# Reading a nanobody interface on glycine cleavage system protein H

The nanobody in this design run covers a patch of bacterial glycine cleavage system protein H made of short strands and the loops that connect them. The surface mixes hydrophobic side chains, charged ones and exposed backbone.

Target: MSNIEQYVEIEDCWVGQCGQEFYVGLLPSTIEKIGNVTFVDRIPIGKILSKGAIIGILETSKLGDWPLKSPVNALVLAFNDKLNKNPALCIACDMDENWIVKCRVQGISVISDLGEARTR

Starting nanobody: QVQLQESGGGLVQPGGSLRLSCAASGRIFSTDTMSWFRQAPGKEREFVATAIWDLSLIFYADSVQGRFTVSRDNAKNTVYLQMNSLKPEDTAVYYCAIIRDGRGGRWSEYWGQGTQVTVSS

The predicted pose of the binder on its target:
């Protein structure tokens, strides 16, 4: 199970660390921009994410199809399969539930290398 | 449409080496992602090494860093995983996969059937 203790904020996303792996999700405040999330396309394991590139498409109540951009250069290790049944989790306040992908971030072994670390 | 075939698995003693091959049939783009994953009995599939086809970005799992190396042969549309200093915990079925980005955040996945690597005395 994930045990994310620290995270950084990058644009609309949070990035949290658990061991040598990282999690990426939407900041709960993103609801103000996009509204509710009604569908999340599965993101495949093995996909390489480039910072700023589209990692997936969310269907949202305010903006329709909204391209989620990656906050990091990373390799996708897992997708949060709970989002298939409950996409509204994307904007929840619980990082154990609202993460979208688990990943390995290029060249980064500690969260503070990505930005100002915050405690959750 | 891409089909992948792994080969080169087998039985090897601890400390030994193997080179796995992943031969691709069909067109391969320089921006395609090629990955090696492995799965031991009773465990989840885990990432081993991943690279963009032109090798401009390469990731290794911590457990294999410094021991495993990805390379390729463009003429044969083949990617290799050189595995040195093998340990019993490297025992698994090894899979190769290609992820091809499409338009607008869409992609295609192509997976091989796997090749067994066994590290044992």
């Amino acid at each position: 199970m994930s045990n994310i203790e620290q995270y950084v904020e990058i644009e609309d996303c949070w990035v949290g660390q658990c061991g040598q792996e990282f999690y990426v999700g939407l900041l709960p405040s993103t609801i103000e921009k996009i509204g509710n999330v009604t569908f999340v396309d599965r993101i495949p394991i093995g996909k390489i994410l480039s910072k700023g590139a589209i990692i997936g498409i969310l269907e949202t109540s305010k903006l329709g199809d909204w391209p989620l951009k990656s906050p990091v250069n990373a390799l996708v290790l897992a997708f949060n399969d709970k989002l298939n049944k409950n996409p509204a989790l994307c904007i929840a306040c619980d990082m154990d539930e609202n993460w979208i992908v688990k990943c390995r971030v290029q060249g980064i072994s500690v969260i503070s290398d990505l930005g100002e670390a915050r405690t959750r | 449409q891409v089909q992948l075939q792994e080969s080169g698995g087998g039985l090897v003693q601890p400390g030994g080496s193997l080179r796995l091959s992943c031969a691709a049939s069909g067109r391969i783009f320089s921006t395609d992602t090629m990955s090696w994953f492995r799965q031991a009995p009773g465990k989840e599939r885990e990432f081993v090494a991943t690279a963009i086809w032109d090798l401009s970005l390469i990731f290794y799992a911590d457990s294999v860093q410094g021991r495993f190396t990805v390379s390729r042969d463009n003429a044969k549309n083949t990617v290799y995983l050189q595995m040195n200093s093998l340990k019993p915990e490297d025992t698994a079925v090894y899979y190769c996969a290609i992820i091809r980005d499409g338009r607008g955040g869409r992609w295609s996945e192509y997976w091989g059937q796997g090749t067994q690597v066994t590290v044992s005395s």

Every structure and binding effect described here is computed, not measured. Residues are numbered sequentially along each chain, without an antibody numbering scheme. Changes are always to the binder, and each variant is built on and compared with the working design, initially the starting nanobody.

## 1. T50->W and I99->S

Q: Do T50->W and I99->S tend to improve or spoil predicted binding?

A: They spoil it badly. In the working design, T50 in CDR2 rests against the target's I48 and L75, while I99 in CDR3 covers its P44, G46 and K47. The variant cannot be placed reliably on the target. Crowding by tryptophan and lost hydrophobic contact with serine are both plausible causes.

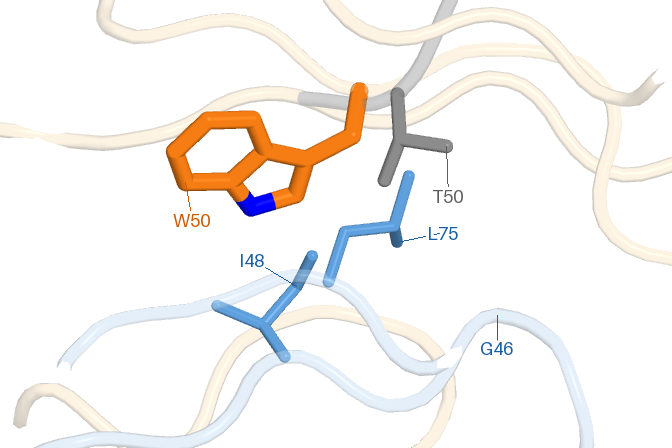
T50->W near target G46, I48 and L75, with the old side chain gray, the new one orange and target residues blue. The close-ups each come from a single predicted structure, whose polar contacts are dashed; the text follows the consensus of the predictions, so the two can differ.

## 2. I99->L

Q: Does I99->L make the binder less effective in the model?

A: No, it is about equally effective, and I99 stays. Leucine still meets the target's G46 and K47 but misses P44, and the binder's F37 and E109 also lose some packing. A similarly sized hydrophobe seems tolerable here.

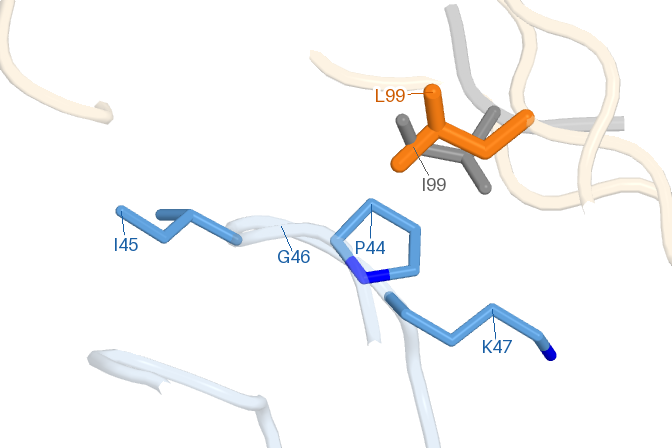
I99->L beside target P44, I45, G46 and K47.

## 3. S35->D and D101->N

Q: Do S35->D and D101->N reduce predicted affinity?

A: Yes, sharply, and no dependable binding arrangement emerges. S35 in CDR1 only grazes the target's G46, while D101 in CDR3 forms a salt bridge with its K47. Asparagine removes that charge pairing, and aspartate at 35 may bury an unpartnered charge. Either could be responsible.

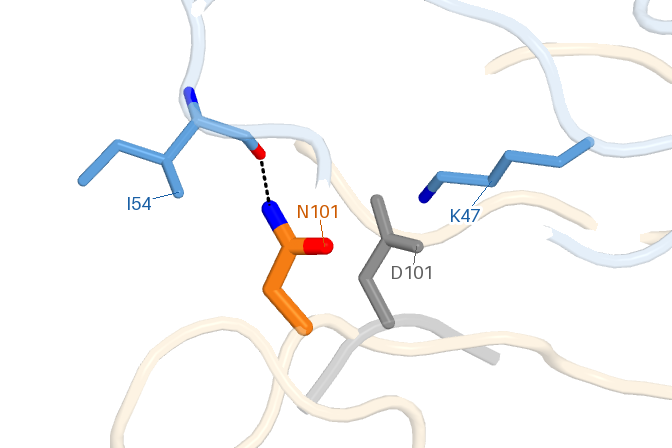
D101->N with target K47 and I54.

## 4. R100->T

Q: Is R100->T predicted to improve on the working design?

A: Yes, by a wide margin, and it is carried forward. Neither arginine nor threonine at this CDR3 position holds a lasting contact with the target, so the effect appears indirect.

The binder's T33 in CDR1 now lies against the target's K47 and hydrogen-bonds to it and to the I48 backbone. Meanwhile, framework residues F37 and F47 give up some packing. A shorter, neutral residue may let the loops settle differently, though the contacts do not show how.

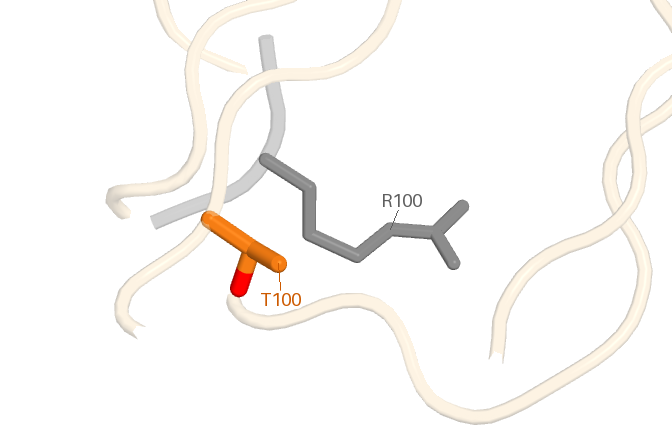
R100->T, with no target residue close enough to draw.

## 5. L55->G and I99->L

Q: Do L55->G and I99->L hurt modelled binding?

A: Yes, they hurt it. Position 55 in CDR2 has no persistent target contact before or after. Leucine at 99 keeps only the target's K47, losing P44 and G46. That thinner packing may matter, but I99->L alone was neutral before R100->T, so the cause remains uncertain.

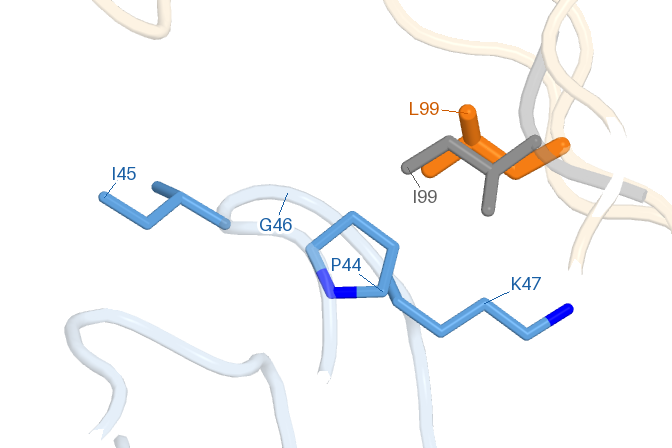
I99->L among target P44, I45, G46 and K47.

## 6. L57->Y

Q: Would L57->Y be expected to bind less well than the working design?

A: Yes, less well. L57 in CDR2 touches the target's I48, N73 and Q106, and tyrosine loses N73. New hydrogen bonds from the binder's S35 and T50 to the target's G46 backbone do not compensate. Compact leucine probably fits this spot better than a rigid ring.

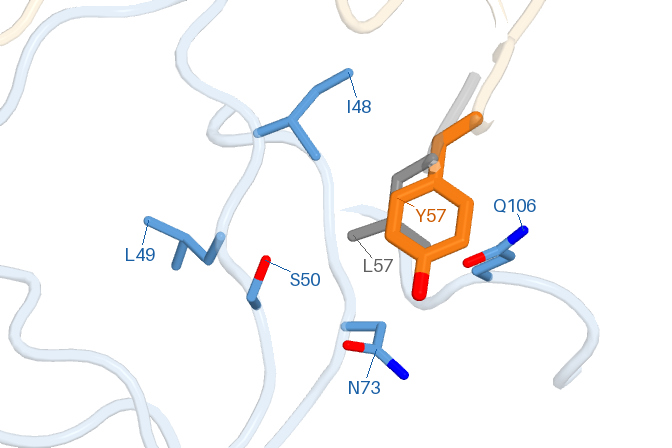
L57->Y near target I48, N73 and Q106.

## 7. I52->W and L57->W

Q: Do I52->W and L57->W tend to strengthen or weaken computed binding?

A: They weaken it. Both CDR2 tryptophans retain contact with the target's I48, but W57 misses Q106. The binder's F59 also leaves the target's A74, and its Y60 loses a backbone hydrogen bond to target R104. The added bulk may push this edge of the interface out of place.

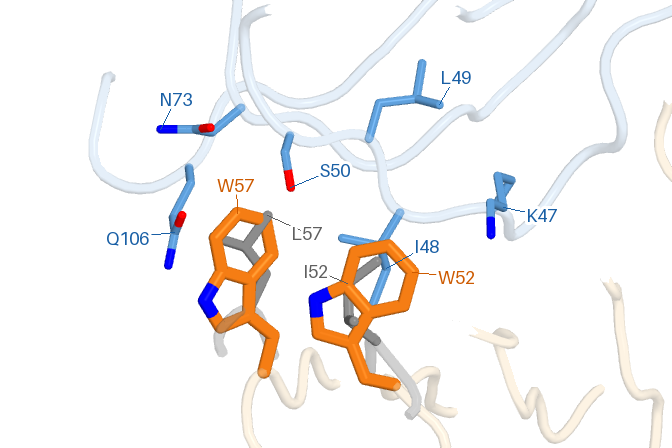
I52->W and L57->W around target K47, I48, N73 and Q106.

## 8. W107->M

Q: Does W107->M leave the binder less effective, as predicted?

A: No, it performs about the same, and W107 stays. This CDR3 tryptophan lies across the target's P44, K47 and I55 and hydrogen-bonds to the I55 backbone. Methionine keeps the packing without the bond, suggesting that nonpolar coverage is what counts.

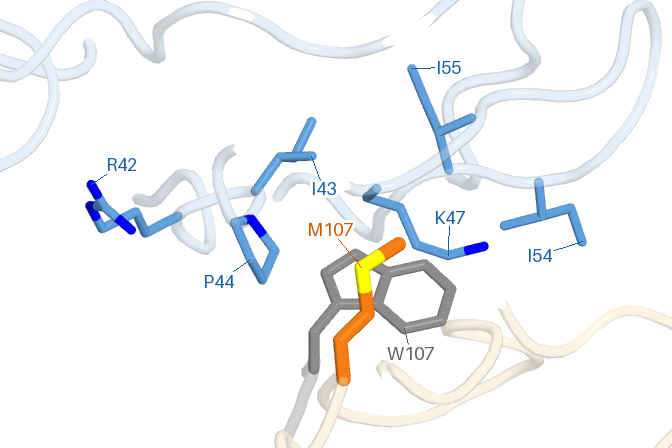
W107->M beside target P44, K47 and I55.

## 9. F59->G and I99->Y

Q: Do F59->G and I99->Y lower the expected affinity?

A: Yes, greatly. F59 in CDR2 spans the target's I48, A74, L75 and Q106, whereas glycine merely brushes L75. Tyrosine at 99 keeps the target's P44 but loses G46 and K47, and the binder's T33 lets go of I48. Packing is stripped from separate areas, so neither change can take the blame alone.

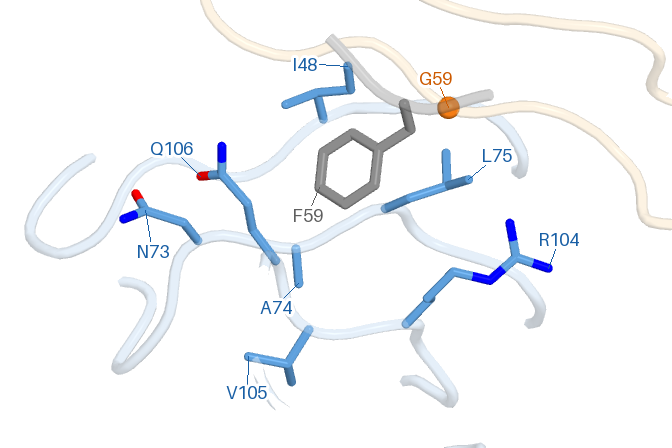
F59->G with target I48, A74, L75 and Q106.

## 10. I99->S and R106->L

Q: Is the variant with I99->S and R106->L a predicted improvement?

A: No, it is a large step backward. Serine gives up the contacts of I99, and leucine in CDR3 cannot reproduce the salt bridge from the binder's R106 to the target's D41. The binder shifts position, and its T33 loses the hydrogen bonds to target K47 and I48. Losing a hydrophobic anchor and a charge pair together probably unseats the loop.

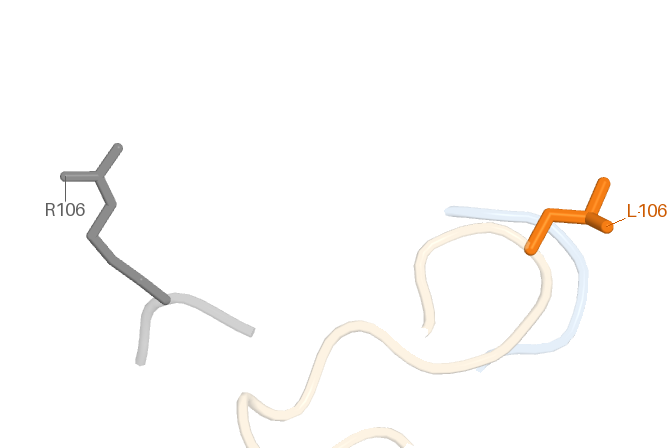
R106->L, with the old binder laid onto the new pose and no target residue close enough to draw.

## 11. E109->L

Q: Does E109->L hurt predicted binding?

A: No, it is essentially unchanged, and E109 stays. This CDR3 glutamate forms a salt bridge with the target's R42 and touches P44, while leucine holds on to neither. The bridge seems dispensable, perhaps because water competes for these charges.

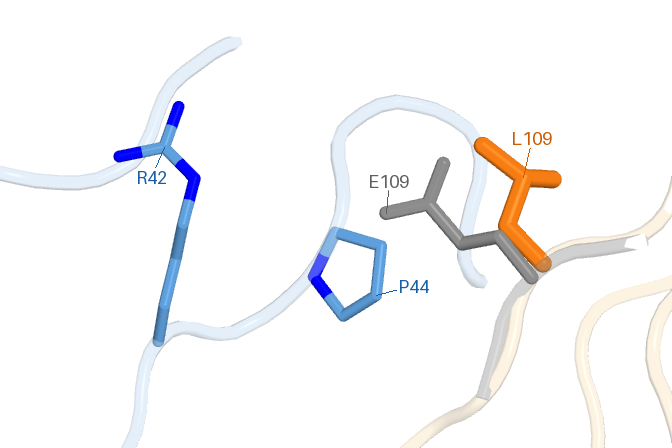
E109->L near target R42 and P44.

## 12. T50->M and E109->Y

Q: Would the variant with T50->M and E109->Y bind less well in the model?

A: Yes, less well. Methionine keeps the target's L75 but trades I48 for G46. Tyrosine exchanges the bridge to target R42 for a hydrogen bond to the I45 backbone. The binder's T33 and W107 lose their hydrogen bonds to target K47 and I55, respectively. Since the bridge looked expendable, added bulk at either position is a likelier explanation.

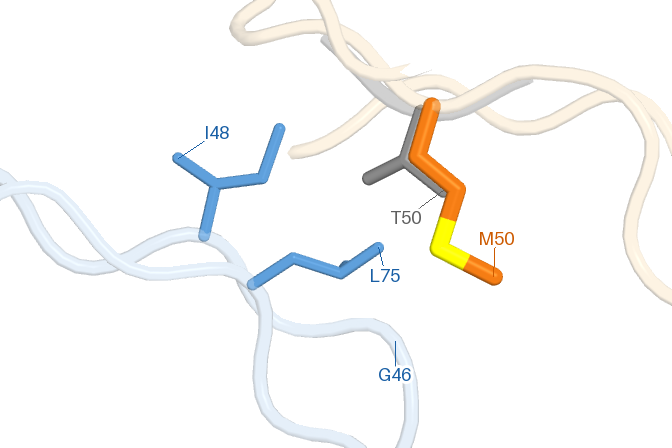
T50->M among target G46, I48 and L75.

## 13. W107->F

Q: Does W107->F tend to help or harm predicted binding?

A: It seems to do neither, so tryptophan remains. Phenylalanine covers the target's P44, K47 and I55 and also reaches I43. Like methionine, it lacks the hydrogen bond to I55, reinforcing the inference that a sizeable hydrophobe is enough.

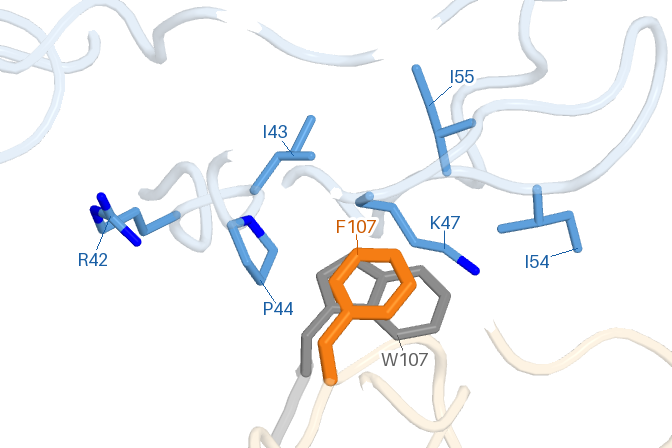
W107->F beside target I43, P44, K47 and I55.

## 14. I52->N and L55->G

Q: Do I52->N and L55->G make the binder less effective in the prediction?

A: No, it becomes more effective, and both changes join the working design. Asparagine touches the target's I48 as isoleucine did, and position 55 remains out of steady reach.

The gains lie elsewhere. The binder's T31 makes a backbone hydrogen bond to target K47, S35 bonds to the G46 backbone, and F37 regains I45, although T50 loses L75. Asparagine and glycine both suit tight turns and may relax CDR2, but neither is tested alone.

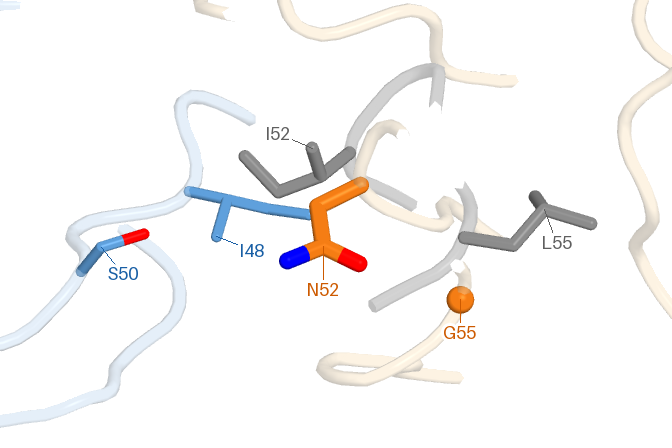
I52->N and L55->G near target I48 and S50.

## 15. R106->E and E109->R

Q: Do R106->E and E109->R reduce computed affinity?

A: Yes, it falls. Each reversal replaces a salt bridge with like charges: E106 hardly reaches the target's D41, and R109 leaves its R42 for a hydrogen bond to the I45 backbone. The binder's S35 and F37 also lose their recently gained contacts. Repulsion is a plausible cause at either site.

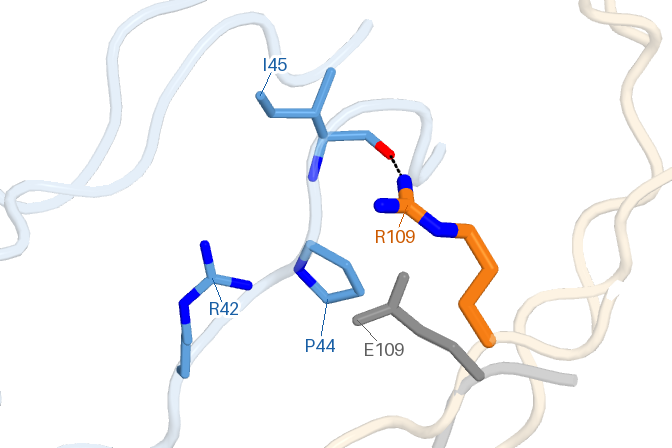
E109->R with target R42, P44 and I45.

## 16. T33->S and W107->E

Q: Are T33->S and W107->E predicted to improve on the working design?

A: No, they are a major step backward. Serine still touches the target's I48 but loses threonine's hydrogen bonds and its contact with K47. Glutamate gains a salt bridge to target K47 while abandoning I55, and contacts from the binder's T31, S35 and F37 disappear. The new charge pair apparently cannot offset these combined losses.

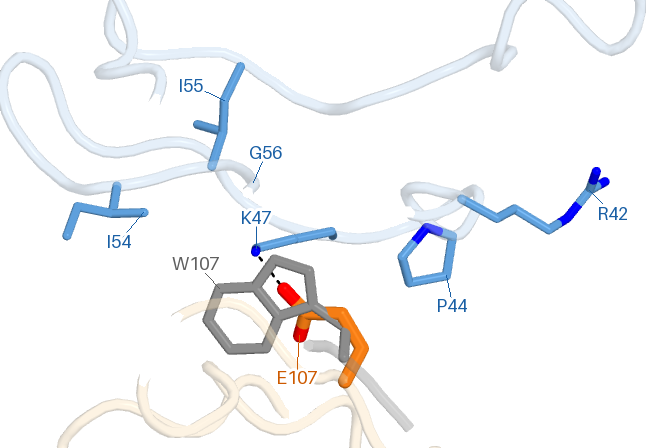
W107->E beside target P44, K47 and I55.

## What this target wants

The best design carries R100->T, I52->N and L55->G. Its interface is modelled with confidence, and it is predicted to bind far better than the starting nanobody.

Final nanobody: QVQLQESGGGLVQPGGSLRLSCAASGRIFSTDTMSWFRQAPGKEREFVATANWDGSLIFYADSVQGRFTVSRDNAKNTVYLQMNSLKPEDTAVYYCAIITDGRGGRWSEYWGQGTQVTVSS

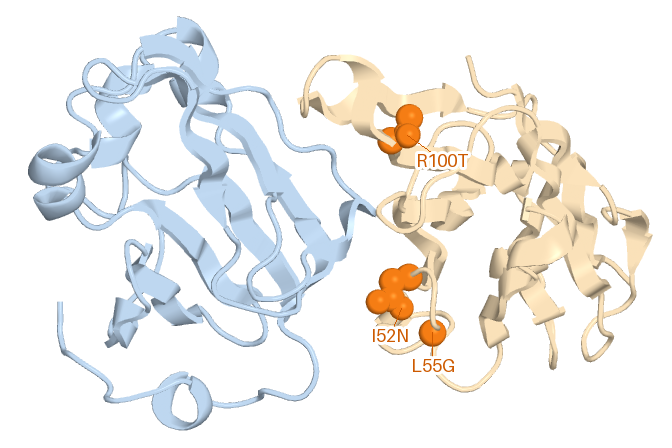
The whole final complex, with the target pale blue, the binder pale orange and side chains that differ from the start as orange spheres.

The predictions favor a close fit along the target's G46, K47 and I48, with hydrogen bonds from the binder's T31, T33 and S35. Around target I48, they favor modestly sized T50, N52 and L57, with aromatic F59 reaching across A74 and L75. Framework residues F37 and F47 add hydrophobic contact, while Y60 and D62 engage the target's R104.

In CDR3, the predictions favor a branched hydrophobe at 99 and a large nonpolar side chain at 107, where tryptophan, phenylalanine and methionine all serve. Binder R106 complements target D41, though its contribution is never isolated, and the salt bridge from E109 appears optional. Positions away from the contact surface matter too, with threonine strongly preferred to arginine at 100.

The predictions argue against tyrosine at 57. With less certainty, because the changes came in pairs, they also discourage bulky residues at 50 and 52, tryptophan at 57, shrinking 33 or 59, serine or tyrosine at 99, acids at 35 or 107, and reversing the charges at 106 and 109.